Fitting a nanobody to the helices of an HRDC domain-containing protein

An isoleucine on one helix of the target lies at the center of this site, with a tyrosine and an arginine nearby on a second helix. The target is an HRDC domain-containing protein from Flavobacteriaceae, possibly just one domain of it, and the binder is a nanobody. Every structure and binding effect described here comes from computation, not measurement.

The target sequence is LQQPGSFMMTEDHIYEVGGSDSIVSAGRSGGTDENLVKILKELRKNVAKKRGLAPYLVFQDPSLEDMALKYPVTIEELGNIHGVGEGKAKKYGQEFIDTISRYVEENDITR

The starting nanobody is DVQLVESGGGLVQPGGSLRLSCAASESISGIYFMAWYRQGPGEQRELVAVIFKQGLTVYADSVKGRFTISRDNAKNMVYLLMSNLRPEDTAVYYCNRLRGRPWGQGTQVTVSS

Computed backbone of the complex, before any changes:
Amino acid sequence: LQQPGSFMMTEDHIYEVGGSDSIVSAGRSGGTDENLVKILKELRKNVAKKRGLAPYLVFQDPSLEDMALKYPVTIEELGNIHGVGEGKAKKYGQEFIDTISRYVEENDITR
Amino acid sequence: DVQLVESGGGLVQPGGSLRLSCAASESISGIYFMAWYRQGPGEQRELVAVIFKQGLTVYADSVKGRFTISRDNAKNMVYLLMSNLRPEDTAVYYCNRLRGRPWGQGTQVTVSS
Repeated sequence: LQQPGSFMMTEDHIYEVGGSDSIVSAGRSGGTDENLVKILKELRKNVAKKRGLAPYLVFQDPSLEDMALKYPVTIEELGNIHGVGEGKAKKYGQEFIDTISRYVEENDITR
Repeated sequence: DVQLVESGGGLVQPGGSLRLSCAASESISGIYFMAWYRQGPGEQRELVAVIFKQGLTVYADSVKGRFTISRDNAKNMVYLLMSNLRPEDTAVYYCNRLRGRPWGQGTQVTVSS
């Protein structure tokens, strides 16, 4: 690999990043994981639809971006995310931490 | 280590449809995210679609409403049904676990203008 290291990978969004190359690590140099942001935005839309809410009433975009930076995997950690408190974390958060946990596990993300 | 082989690419006219297939060497039933990516000439590889184990799907804005990702865990297959294709969809398409490695050879899709 001319690039042990994401995704554009973004890398463009990966662990250490290559491939035609510029597969990038998750959060390039501390940046937000844009692939995870996309996933969380669609999850938010799905959760909001189930509950009859506008998506921003579940979580606002800055909160999802912070999740894609910090990778919370518990309700407690989610409650510490920007714009998310204990109440929202308990009320809406389970699907988000399940999704983030699996994302972290399957992509070998270091938190 | 799951081996993934993409197929189904080809030359298609604008407005046409194509179905890409991704055959996995091992069971994918336990893999939470499967995805299609694409890479156009001189571009970085971009995420096109993701499908969760339980069936929720996520799409890039550029393909919403035109592309459909699906998975058949019993056959160890992932599919991308592409409709209303446009010249800007021209790319090598890759199947993978979300952000997985290594990448396969991909399958070329060319939409003639």

Residues are numbered sequentially along each chain, without an antibody numbering scheme. At the start, the central isoleucine, target I39, touches binder F33, F52, V58 and L98. Each candidate carries one mutation and is compared with the template, meaning the best design so far.

How would R101P change the binder's engagement with the target? Predicted engagement stays about the same. In CDR3, R101 rests against target I23, whereas proline finds no steady partner. The pose shifts, binder F33 loses its backbone hydrogen bond to target E106, and binder R99 leaves target N107. These contacts appear dispensable in this pose, but nothing is gained and the template stays.

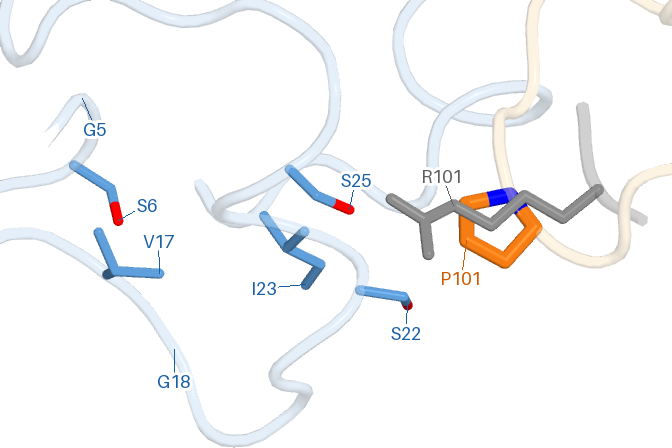
R101P near target S22, I23 and S25, with the old side chain in gray, the new one in orange and target residues in blue. In every panel, a dashed line is a polar contact in that particular model; the text follows the consensus of the predictions, so the two can differ.

Is predicted binding up, down or flat with F52R? Flat. The CDR2 phenylalanine lies against target I39 and T99, while arginine hydrogen-bonds to T99 in a different pose. A polar contact may offset the lost nonpolar ones, though the new pose makes that hard to judge. The mutation is not kept.

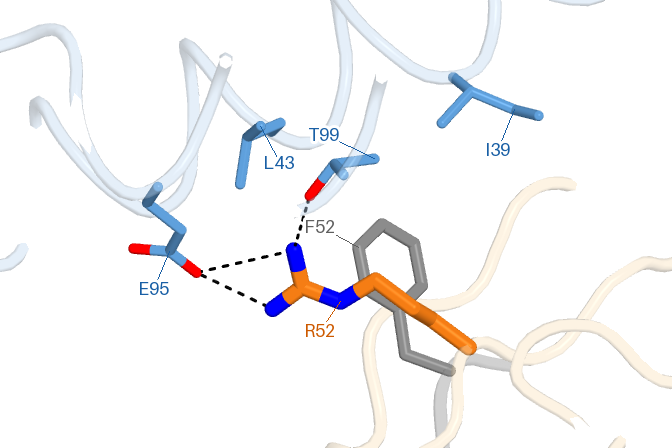
F52R with target I39, L43, E95 and T99.

In which direction does Y32L shift affinity? Downward, by prediction. In CDR1, Y32 lies against target R102 and E106, and its backbone hydrogen-bonds to E106. A flat ring can cover the long side chains of such residues, which leucine may do less well. The candidate has no reliable pose, however, so that explanation is tentative. Tyrosine stays.

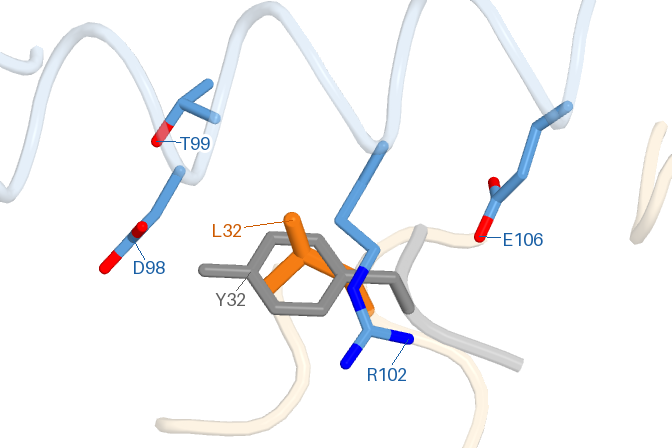
Y32L with target D98, T99, R102 and E106.

Is there any binding benefit from K53L? Yes, a predicted one. Neither lysine nor leucine at this CDR2 position touches the target steadily, so direct contacts do not explain it. The pose shifts, and removing the charge may change how the loop settles. This candidate becomes the template.

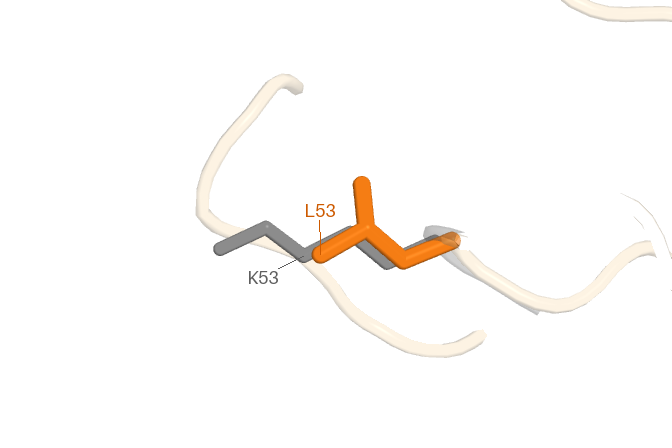
K53L, with no target residue close enough to be drawn.

If L56I were made, would binding suffer? No, it is expected to hold steady. In CDR2, L56 meets target L43 and N46. Isoleucine keeps both and also reaches target E42, while in the shifted pose binder Y32 gains a hydrogen bond to target T99. The extra contacts bring no clear advantage, suggesting that either aliphatic shape serves here. The template keeps leucine.

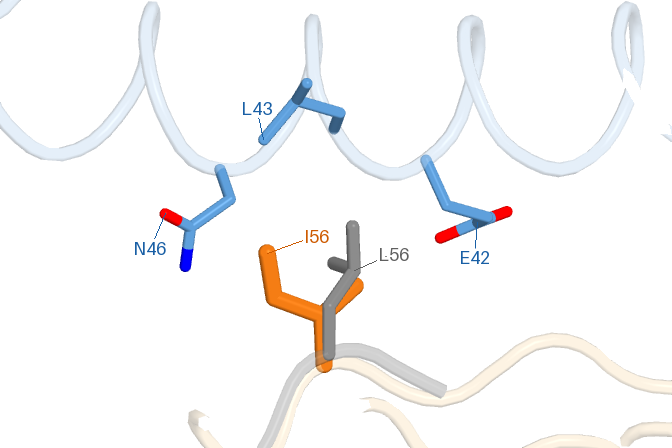
L56I with target E42, L43 and N46, the old binder laid onto the new pose.

Is G30L likely to make the binder stickier? No, predicted binding is about unchanged. The backbone of G30, in CDR1, hydrogen-bonds to target R102. With leucine the pose shifts, that bond disappears, and the residue only grazes target R102 and E106. This position seems to lie at the rim, where a nonpolar side chain has little to bury. Glycine stays.

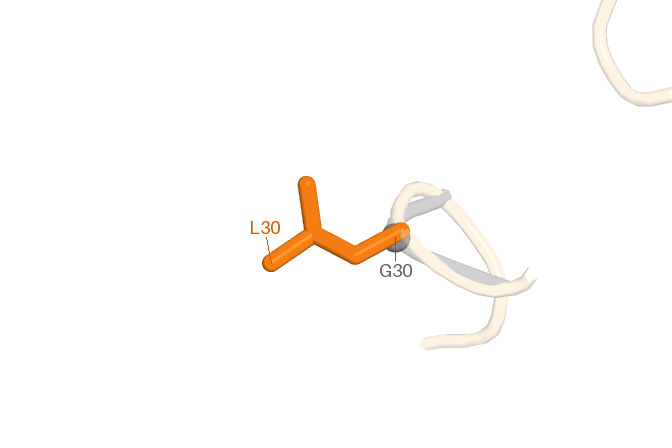
G30L, with the old binder laid onto the new pose and no target residue close enough to be drawn.

What does F52L do to engagement with the target? It greatly strengthens predicted engagement. In the current template F52 touches target I39, and leucine does the same from a shifted pose. Since the partner is unchanged, the contacts alone do not account for the gain. A smaller, more flexible nonpolar side chain may let the surfaces seat better. The new template carries F52L+K53L.

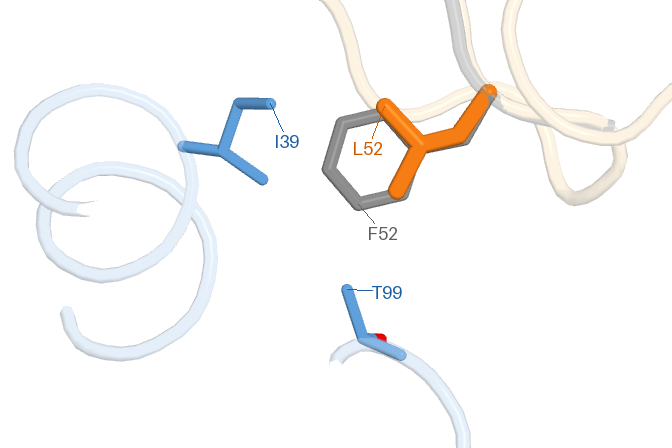
F52L with target I39 and T99, the old binder laid onto the new pose.

Up, down or flat: how does F33L affect predicted binding? Sharply down. This CDR1 phenylalanine spans both helices, touching target I39, T99, R102 and Y103. Leucine retains only Y103 and the backbone hydrogen bond to target E106. As the pose shifts, binder Y32 picks up T99, but binder L56 leaves target N46, and framework K64 loses its salt bridge to target E42. Being nonpolar is apparently not enough, and the breadth of the ring probably matters. F33 stays.

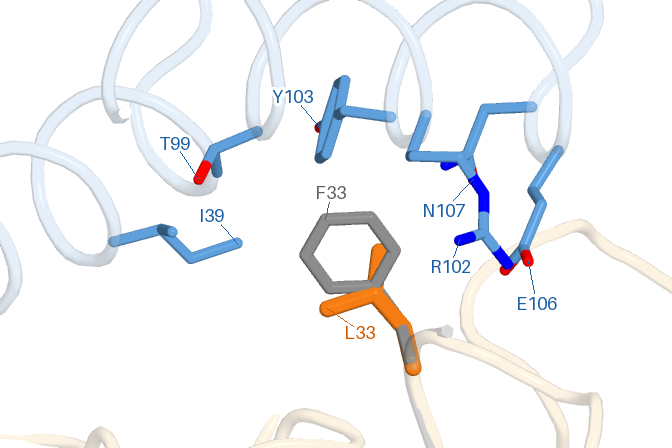
F33L with target I39, T99, R102, Y103 and E106.

Which way does R99I move affinity? Predicted affinity drops. Binder R99, in CDR3, lies against target N107 and hydrogen-bonds to its backbone. Isoleucine keeps the touch in a shifted pose but cannot make that bond with its side chain. A rigid, branched, nonpolar group may be a poor neighbor for this polar helix end. The template is unchanged.

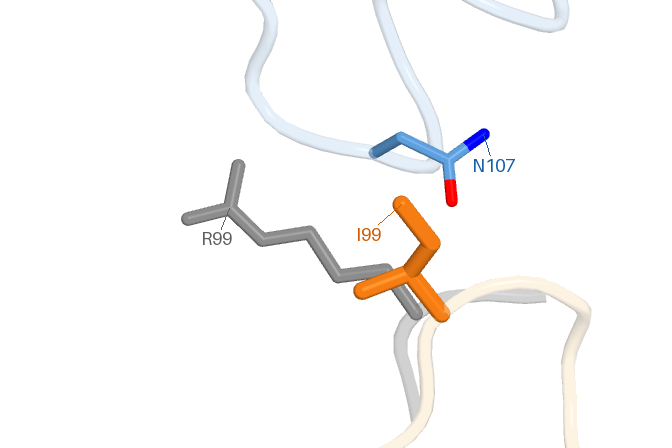
R99I with target N107, the old binder laid onto the new pose.

Does L52I bring any binding benefit? None, and it is predicted to be a serious liability. Leucine sits against target I39, but isoleucine hardly reaches it. The pose shifts, and a new contact between binder R99 and target E106 does not compensate. The two side chains are isomers, so shape is the likely cause: isoleucine branches next to the backbone, while leucine carries its fork farther out. L52 stays.

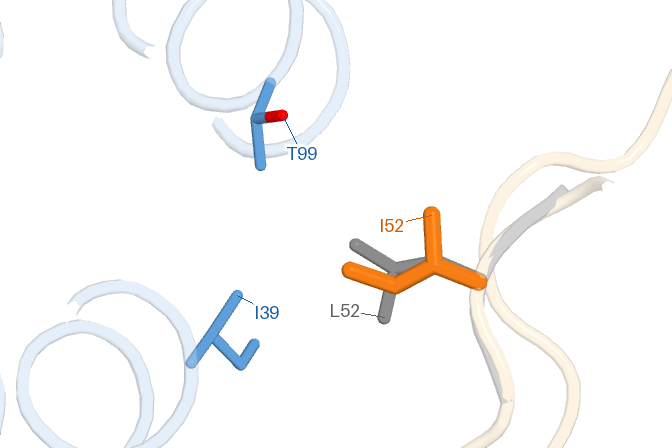
L52I with target I39 and T99, the old binder laid onto the new pose.

Would binding suffer with L98F? Yes, it is predicted to suffer. In CDR3, L98 rests on target Y103. Phenylalanine keeps that contact and adds target N107, but the pose shifts and binder L52 comes off target I39. The larger ring seems to gain a peripheral contact at the expense of a central one. The template keeps L98.

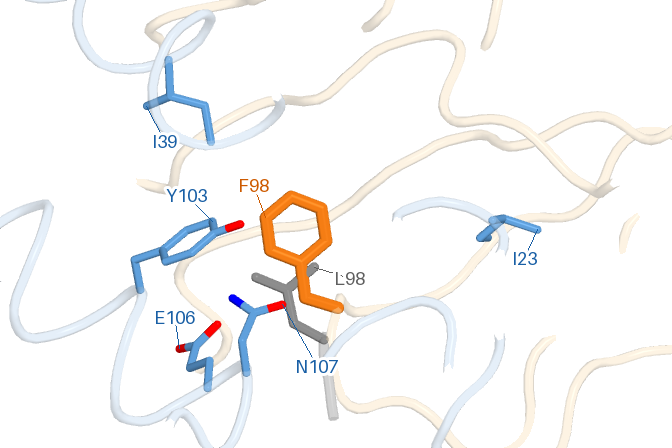
L98F with target I39, Y103, E106 and N107.

Is the binder likely to be stickier with G30T? No, it is expected to bind about as before. The pose shifts, but threonine preserves the backbone hydrogen bond that glycine makes to target R102. Since leucine loses that bond with little effect, neither the bond nor the side chain appears decisive here. Glycine is retained.

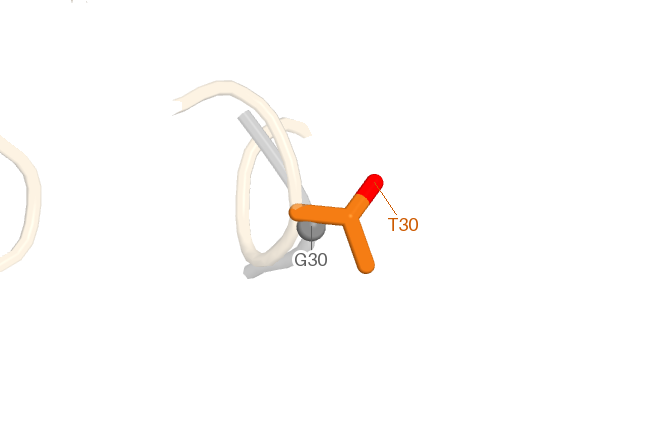
G30T, with no target residue close enough to be drawn.

How would L52G alter engagement? It greatly weakens predicted engagement. Glycine has no side chain to replace leucine against target I39, and it makes no steady contact. In the shifted pose, binder F33 loses target T99, binder L56 loses target N46, and the salt bridge from binder K64 to target E42 breaks. Leucine's advantage over phenylalanine is thus unlikely to be just a matter of less bulk. The mutation is dropped.

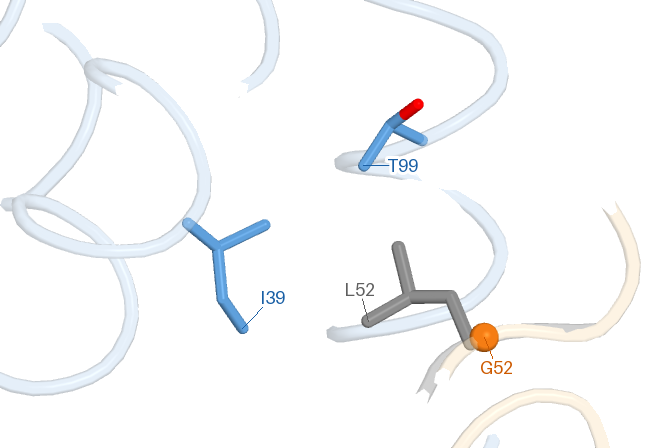
L52G with target I39 and T99.

Does F33D send predicted binding up or down, or leave it flat? Far down. Aspartate forms a salt bridge with target R102 but gives up the ring's contacts with target I39, T99 and Y103. The pose shifts, and the backbone hydrogen bonds from binder G30, Y32 and position 33 are all lost. Binder L53 now touches target R102 and binder R99 touches target E106, without rescuing the candidate. A charge pair is apparently a poor trade for broad nonpolar coverage, so F33 stays.

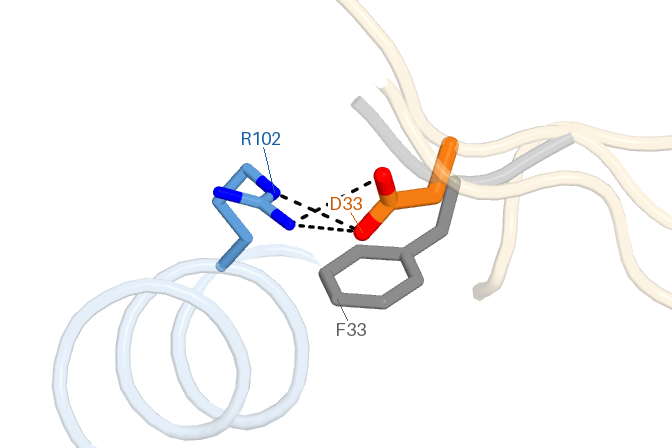
F33D with target R102, the old binder laid onto the new pose.

In which direction would R99G shift affinity? Upward, according to the prediction. Glycine gives up the arginine's hydrogen bond and only brushes target N107. In the shifted pose, however, binder R97 hydrogen-bonds to the backbone of target E106, and binder K64 is no longer close to the like-charged target K45. The lost hydrogen bond therefore cannot by itself explain the R99I result. Glycine may give CDR3 room or flexibility that isoleucine denies it. R99G joins the template.

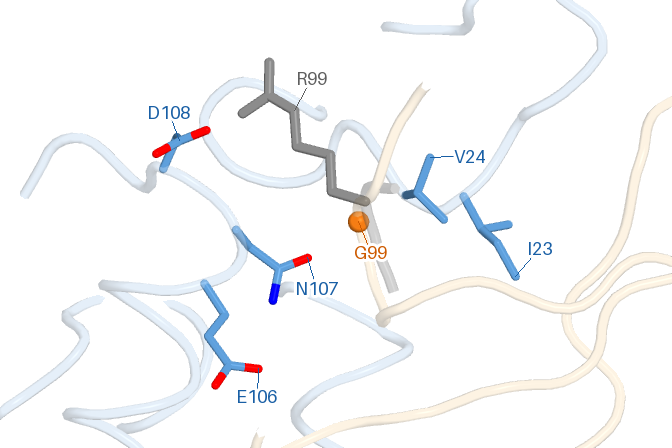
R99G with target I23, E106, N107 and D108.

Is there any binding benefit from L52F in this template? None, and the predicted penalty is large. Phenylalanine keeps leucine's contact with target I39 and adds target T99, but the pose shifts and binder L56 loses target E42. The ring may be too bulky for its neighbors to seat well. Leucine is thus favored over phenylalanine both with and without R99G, and it stays.

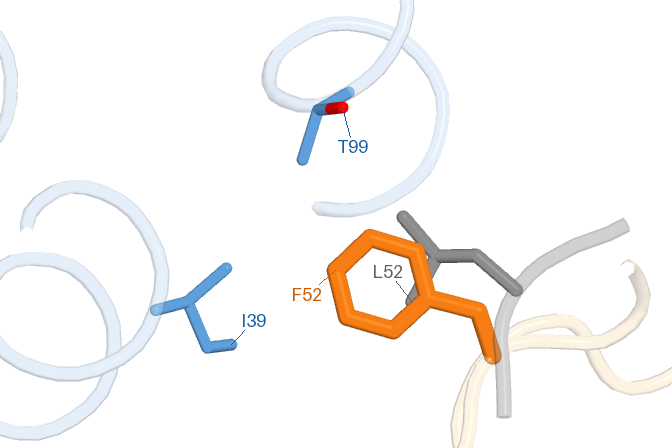
L52F with target I39 and T99.

The best design overall is F52L+K53L+R99G. It has a confidently modelled interface and is predicted to bind far better than the starting nanobody.

Its sequence is DVQLVESGGGLVQPGGSLRLSCAASESISGIYFMAWYRQGPGEQRELVAVILLQGLTVYADSVKGRFTISRDNAKNMVYLLMSNLRPEDTAVYYCNRLGGRPWGQGTQVTVSS

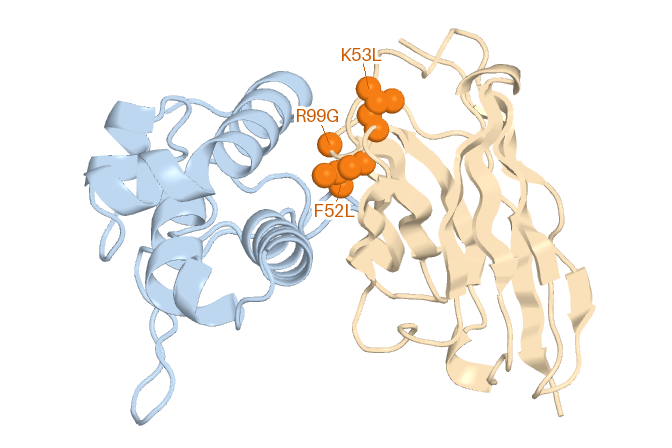
The final complex, with the target in pale blue, the binder in pale orange and the side chains that differ from the start as orange spheres.

For this target, the predictions favor well-fitted nonpolar side chains across the two helices. Binder position 33 wants a broad ring like phenylalanine to span target I39, T99, R102 and Y103, and position 52 wants leucine against I39. Tyrosine is preferred at binder 32, beside target R102, and leucine at 98, on target Y103. Binder 56 accepts leucine or isoleucine against target L43 and N46. Glycine is favored at binder 99 and leucine over lysine at 53, probably for indirect reasons, while positions 30 and 101 tolerate the changes tried. Binder L47 on target N35, V58 on target K38, I39 and E42, the K64 salt bridge and the R97 hydrogen bond complete the modelled interface, though no candidate mutates them.

The predictions argue against leucine or aspartate at binder 33, isoleucine, glycine or phenylalanine at 52, phenylalanine at 98, isoleucine at 99 and, less certainly, leucine at 32. Above all, they disfavor adding a contact at the edge when it loosens the fit around target I39.